The target is a carboxypeptidase regulatory-like domain protein from Calidithermus.

Target sequence: MGVVSNEALCPCLLKVNTGIAGAQVRLSRGGTDLGAQSGGEVLFQGLEAGEYTLRVEAAEYQPFEFQLQLRNNRELTVYLLKR

Starting minibinder sequence: SVSDEEVEDLFFIGLIKYYKAKKEGKNPEEVKRLILKKFKELAKENPKAEEYARKFLKQIEKS

In silico complex, binder last:
């Protein structure tokens, strides 16, 4: 059907591996903050298909930000650079 | 065909490989060359790979 597009394949999971227990992982979409989680490994569930901004911050590390497409379940590993 | 997600995955994986090689002193410039080659192959089917190759280069300049 016409809505069989990317949205029909969600709700989606997004797993983000940072390897840093104190890393804060934030998702937003269209300027709306969808929440943040902390950990070396975090999981976002129930996500609609679409484009998200992923932001990862941790003490002693440079902020990381990326615009990602989500159309299916995904697992990402973010390599943070020290300050 | 090559999806946007596949191009994005190469970006994330490429950064991991490059920085691990750099940290371990194991020829990070060769890893950079191989990752750029992979982006060039993906660009044959998804032109966003050219944009992400530039983003990859910009990101590794930060270190």
């Amino acid at each position: 059907m016409g809505v069989v597009s990317n949205e029909a394949l969600c709700p989606c999971l997004l797993k983000v591996n940072t390897g840093i227990a104190g890393a804060q992982v934030r998702l937003s979409r269209g300027g709306t903050d969808l929440g943040a989680q902390s950990g070396g490994e975090v999981l976002f569930q129930g996500l609609e298909a679409g484009e998200y901004t992923l932001r990862v911050e941790a003490a002693e590390y440079q902020p990381f930000e990326f615009q990602l497409q989500l159309r299916n379940n995904r697992e990402l590993t973010v390599y943070l650079l020290k300050r | 065909s090559v999806s946007d997600e596949e191009v994005e995955d190469l970006f994330f994986i490429g950064l991991i490989k490059y920085y691990k090689a750099k940290k371990e002193g194991k020829n990070p410039e060769e890893v950079k060359r191989l990752i750029l080659k992979k982006f060039k192959e993906l660009a044959k089917e998804n032109p966003k790979a050219e944009e992400y190759a530039r983003k990859f280069l910009k990101q590794i300049e930060k270190s």

All structures here are computed models, and the effects on binding are predictions that no experiment has checked.

The first step is Tyr19Leu, in the binder's first helix, and it is predicted to be beneficial. Leucine rests against the target's Tyr79 and Leu81, as tyrosine does, and nearby binder Ile16 now also reaches Tyr79. This loop patch seems to be served well by a purely nonpolar side chain, with no need for a hydroxyl. Leu19 enters the working design, the best so far and the basis for the next comparison.

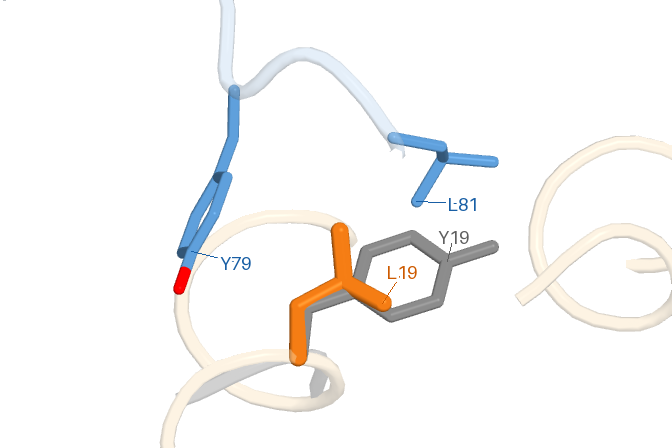
Tyr19Leu beside target Tyr79 and Leu81, with the old side chain in gray, the new one in orange and target residues in blue. Each close-up shows one of several predicted models, with close polar atoms joined by dashes; only those that persist from model to model count as bonds in the text.

Phe12Tyr and Leu15Ala come together in the first helix, and predicted binding is much weaker. Binder Phe12 lies against the target's Phe64, Phe66 and Leu76, while Leu15 has no consistent contact with the target. The variant cannot be placed reliably. A hydroxyl may be costly on so hydrophobic a surface, or alanine may loosen the binder's own packing, but the effects cannot be separated. Neither change is kept.

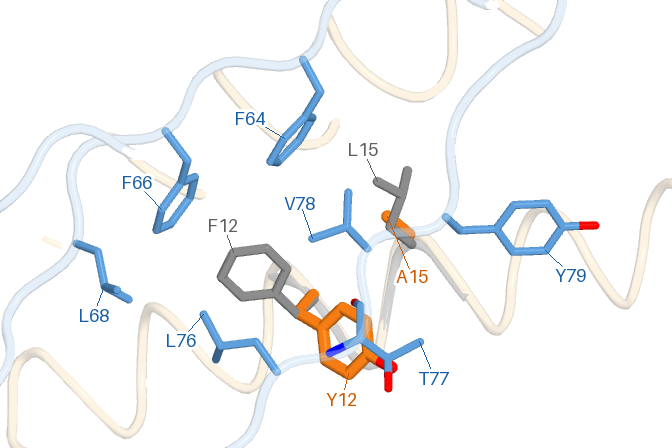
Phe12Tyr and Leu15Ala overlaid on the earlier design's pose, near target Phe64, Phe66, Leu76 and Val78.

Pairing Asp9Phe with Phe12Met has a strongly negative predicted effect. In the working design, binder Asp9 forms a salt bridge with target Arg74, one helical turn from Phe12 and its hydrophobic contacts. Phenylalanine cannot supply that charge, and methionine replaces a flat ring with a flexible chain. Either loss could explain why the variant has no dependable binding mode, and both changes are dropped.

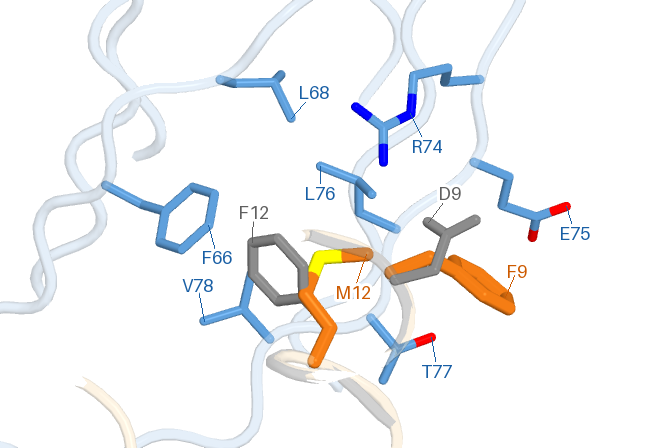
Asp9Phe and Phe12Met superimposed on the earlier design's pose, with target Phe66, Leu68, Arg74 and Leu76.

Asp4Asn, near the start of the first helix, is predicted to be neutral. Aspartate leans on target Gln69, whereas asparagine only grazes it. Losing the charge and most of the contact makes little difference, which suggests that this position is peripheral. The working design retains Asp4.

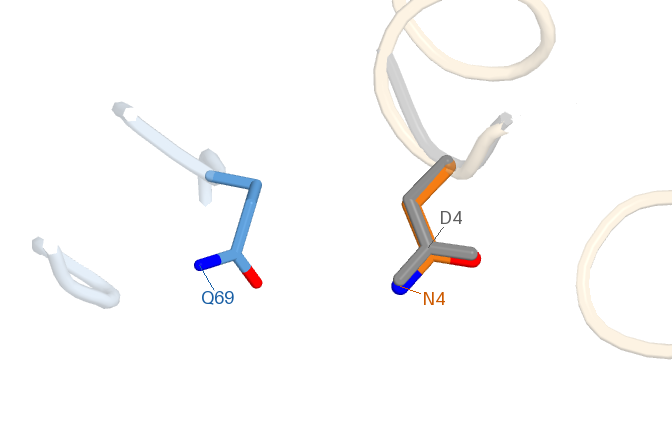
Asp4Asn next to target Gln69.

With Phe11Tyr, predicted affinity decreases sharply. Binder Phe11 extends from the first helix onto the target's Phe64 and Phe66, and with tyrosine the model finds no convincing arrangement of the complex. Only a hydroxyl is added, so a plausible cause is that this aromatic patch offers it neither room nor a hydrogen-bonding partner. Phe11 stays.

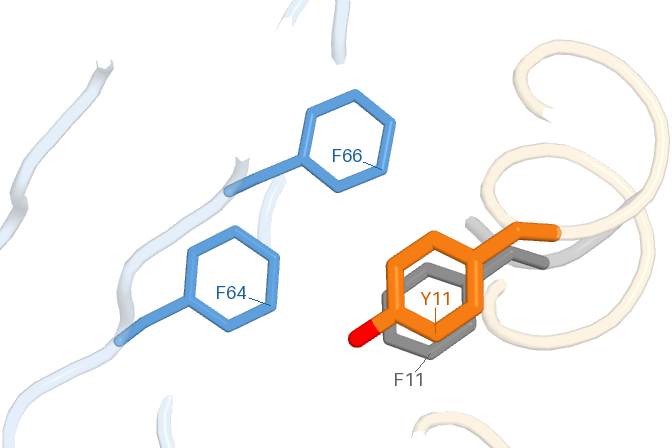
Phe11Tyr with target Phe64 and Phe66.

The next step combines Lys20Arg in the first helix with Gln59Asn in the third, and is predicted to be highly deleterious. Binder Lys20 only brushes target Tyr79, while Gln59 sits against target Phe64 and Leu81. The variant's placement is uncertain. The shorter asparagine may fall short of its partners, or arginine's bulkier tip may fit poorly, but neither change is tested alone. Both are set aside.

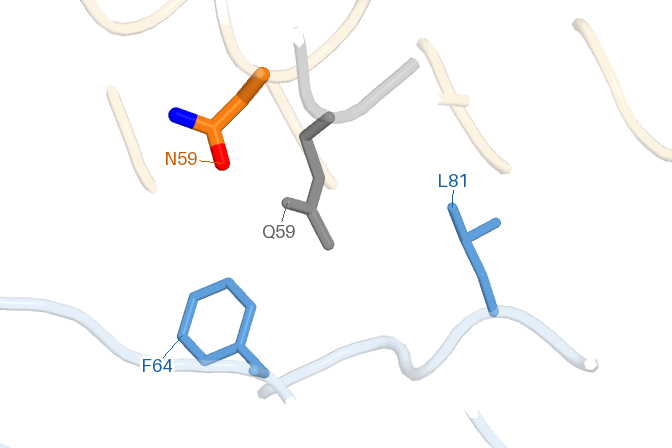
Gln59Asn near target Phe64 and Leu81.

Glu5Asp shortens a side chain early in the first helix, and predicted binding is far weaker. Glutamate lies along the target's Arg71 and Arg74, while aspartate makes a hydrogen bond to target Asn72 and a salt bridge with Arg74. Elsewhere, however, binder Glu8 loses contact with target Leu68, and binder Phe11 with target Phe64. The shorter side chain may gain its polar bonds by drawing the helix away from more valuable packing. The change is not carried forward.

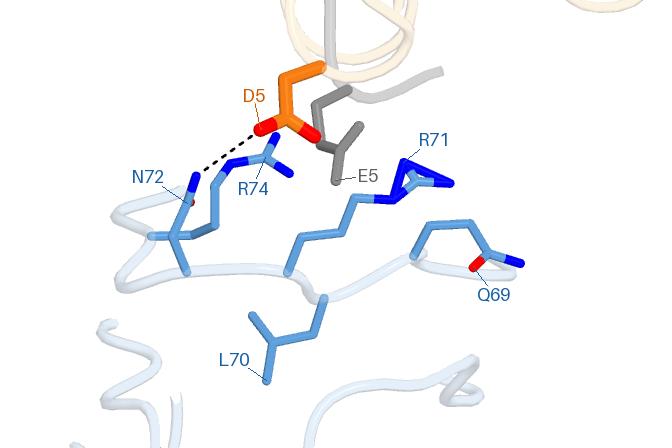
Glu5Asp among target Gln69, Arg71, Asn72 and Arg74.

At the end of the third helix, Lys62Phe has a large negative predicted effect. The binder's Lys62 rests on the target's Gln62 and makes a backbone hydrogen bond to it. No reliable complex emerges with phenylalanine, so its contacts are unknown. A rigid, nonpolar ring may suit this polar neighbor less well than a flexible, charged chain. The working design is unchanged.

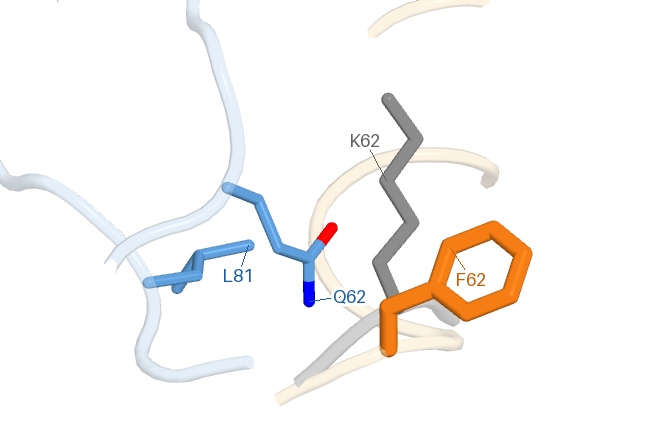
Binder Lys62Phe beside target Gln62 and Leu81.

Lys62Leu, at the same position, is predicted to be deleterious, though less severely. Leucine makes only glancing contact with target Gln62 and Leu81, and the backbone hydrogen bond disappears. The lysine side chain probably helps hold the end of the helix where that bond can form, which shows how a side-chain change can cost a backbone interaction. Lys62 is retained.

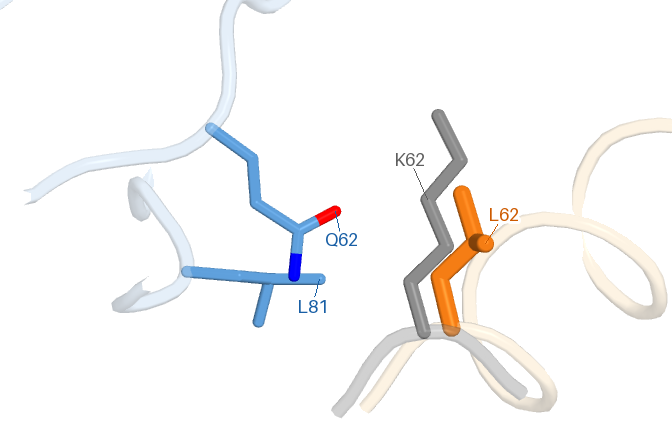
Binder Lys62Leu beside target Gln62 and Leu81.

With Glu5Gln, predicted affinity increases. Glutamine gives up glutamate's contact with target Arg71 but stays against Arg74, adding a backbone hydrogen bond to that residue and a hydrogen bond to target Asn72. Aspartate also bonds to Asn72, so that bond alone is not enough. The likely advantage is an amide that engages the loop while keeping glutamate's length. Gln5 joins Leu19 in the working design.

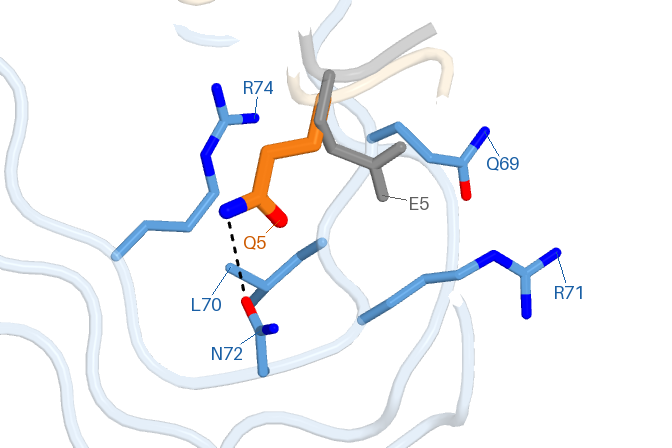
Glu5Gln among target Gln69, Arg71, Asn72 and Arg74.

Ile16Thr, in the first helix, leaves predicted binding about the same. Isoleucine touches target Thr77 and Tyr79, and the smaller threonine keeps only Tyr79. Meanwhile, binder Phe12 gains contact with target Val78, and binder Lys20 settles against Tyr79. These adjustments may offset the loss, suggesting some tolerance for a small polar residue here. Ile16 remains.

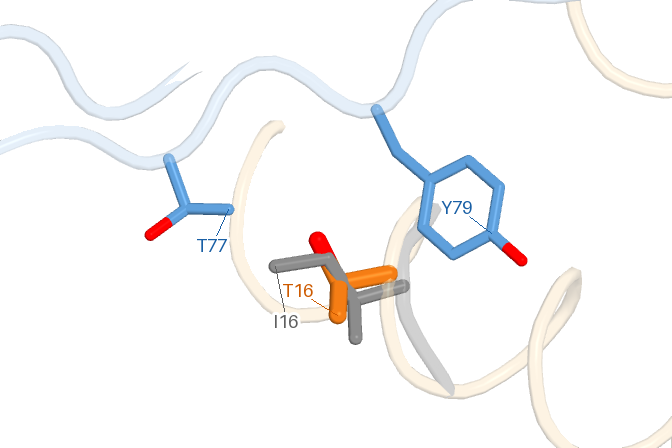
Ile16Thr with target Thr77 and Tyr79.

The predicted effect of Gln59Arg is negative. Arginine preserves glutamine's contacts with target Phe64 and Leu81 and adds a hydrogen bond to the backbone of target Pro63. The costs appear elsewhere: binder Gln5 loses its backbone hydrogen bond to target Arg74, Ile16 leaves target Tyr79, and binder Tyr52 loses its bond to the backbone of target Gln67. Accommodating the longer side chain seems to shift the binder as a whole, and Gln59 is kept.

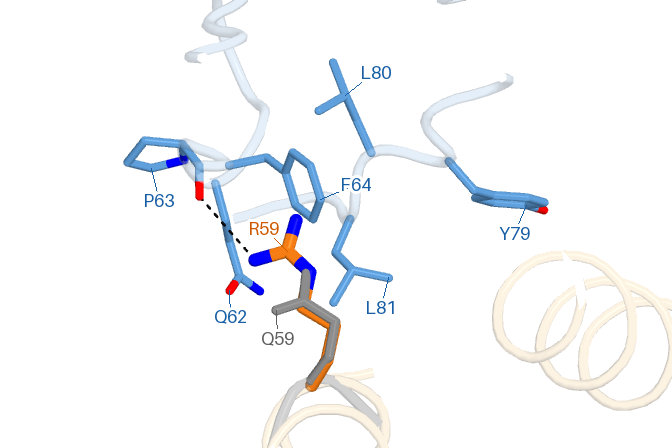
Gln59Arg near target Pro63, Phe64, Tyr79 and Leu81.

Glu8Thr, in the first helix, makes predicted binding much weaker. Binder Glu8 lies across target Phe66, Leu68 and Gln69, accepts a hydrogen bond from the Gln69 backbone and forms a salt bridge with target Arg74. Threonine is short, branched and uncharged, and it favors helices less, so it probably cannot fill these roles. The variant has no well-defined position on the target and is discarded.

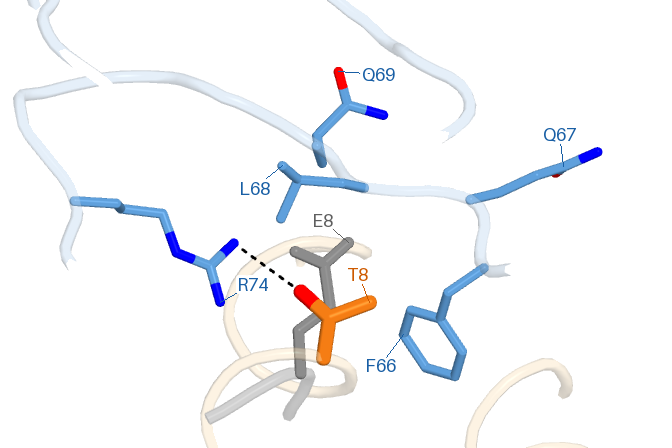
Glu8Thr facing target Phe66, Leu68, Gln69 and Arg74.

Pro28Ala in the second helix and Tyr52Leu in the third are made together, and predicted affinity increases greatly. Neither proline nor alanine at binder position 28 has a lasting contact with the target. Leu52 keeps tyrosine's contact with target Phe66 but gives up the hydrogen bond to the backbone of target Gln67, so the contacts do not explain the gain. Alanine may stabilize its helix, or leucine may fit more easily beside Phe66. Neither can be credited separately, and both enter the working design.

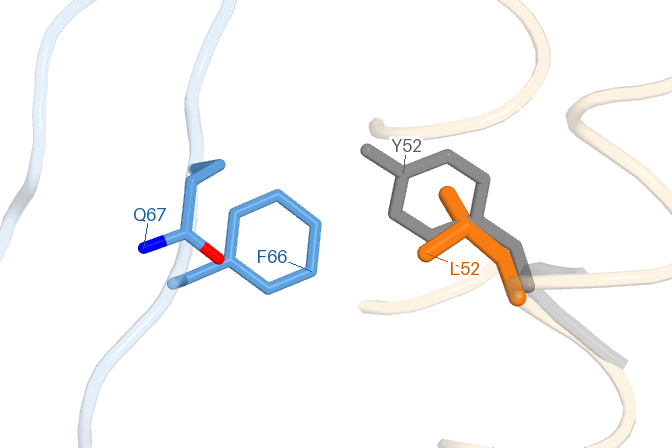
Tyr52Leu beside target Phe66 and Gln67.

Gln5Ala is predicted to be deleterious. In the current working design, binder Gln5 lies against target Gln69 and Arg74, hydrogen-bonds to Asn72 and the backbone of Arg71, and makes its backbone hydrogen bond to Arg74. Alanine retains just a faint contact with Arg74. This supports the idea that a long, polar side chain fastens this end of the helix, and Gln5 stays.

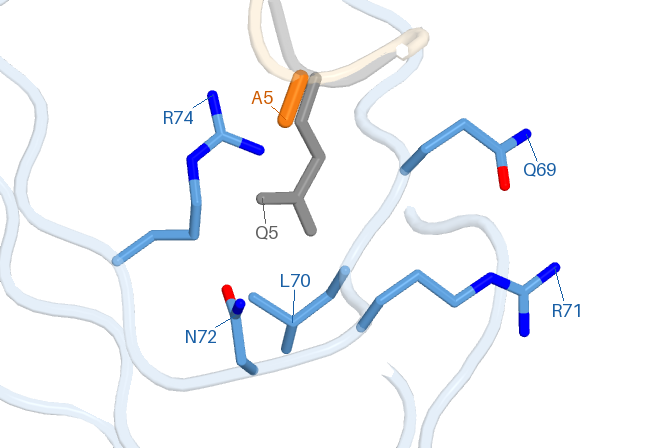
Gln5Ala among target Gln69, Arg71, Asn72 and Arg74.

For Leu19Phe, the predicted effect is neutral. Phenylalanine covers target Tyr79 and Leu81 just as leucine does. A ring therefore seems acceptable here, and the original tyrosine's drawback may be its hydroxyl, although the rest of the binder has changed since that comparison. The working design keeps Leu19.

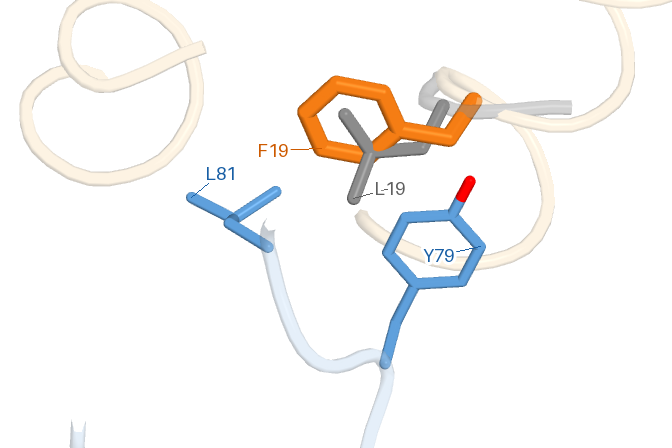
Leu19Phe with target Tyr79 and Leu81.

Phe11Tyr is tried again on the updated working design, and predicted affinity decreases steeply. Binder Phe11 still meets target Phe64 and Phe66, and the tyrosine variant again lacks a trustworthy placement. Improvements elsewhere do not rescue it, which strengthens the inference that the hydroxyl itself is poorly tolerated. The change is dropped.

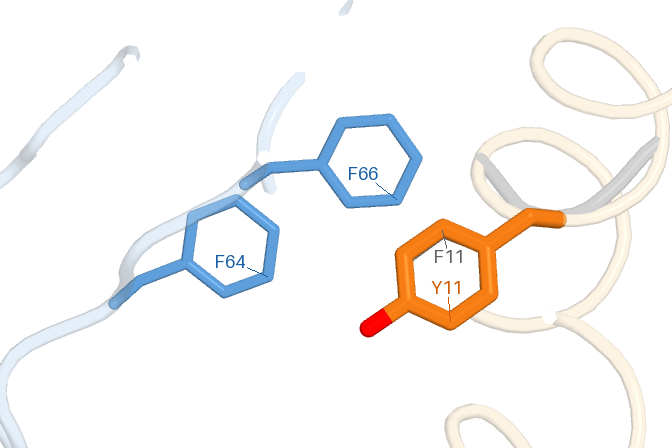
Phe11Tyr overlaid on the earlier design's pose, with target Phe64 and Phe66.

The best design overall carries Glu5Gln, Tyr19Leu, Pro28Ala and Tyr52Leu. Its predicted binding is much stronger than that of the starting design, and its interface is modeled with confidence.

Final sequence: SVSDQEVEDLFFIGLIKYLKAKKEGKNAEEVKRLILKKFKELAKENPKAEELARKFLKQIEKS

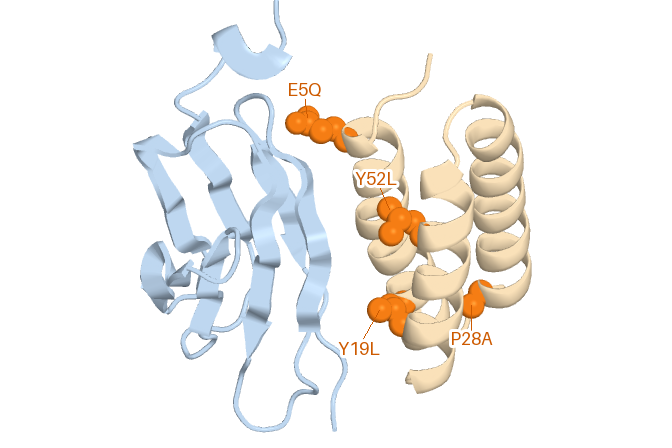
The final complex, with the target in pale blue, the binder in pale orange and side chains that differ from the start as orange spheres.

The predictions favor a binder that covers the target's hydrophobic strand surface with nonpolar side chains. Binder Phe11 and Phe12 meet target Phe64 and Phe66, with Phe12 extending to Leu76 and Val78. Binder Leu52 also meets Phe66, though its predicted benefit is seen only together with Ala28. Against target Tyr79 and Leu81, binder position 19 suits leucine or phenylalanine. There is some latitude at binder position 16, which accepts threonine, and position 4, which accepts asparagine.

Around this center, the models favor polar side chains of suitable reach: Gln5 for the target's Arg71 to Arg74 stretch, Glu8 for the target's Gln69 backbone and Arg74, Gln59 against target Phe64 and Leu81, and Lys62 beside target Gln62. Binder Asp9 also pairs with Arg74, although its contribution is never isolated.

The predictions argue against tyrosine at binder position 11, shorter side chains at 5 and 8, arginine at 59 and hydrophobic replacements at 62. Replacing Phe12 also looks risky, on the evidence of paired changes only. A new hydrogen bond or salt bridge is not favored when it comes at the expense of packing elsewhere along the interface.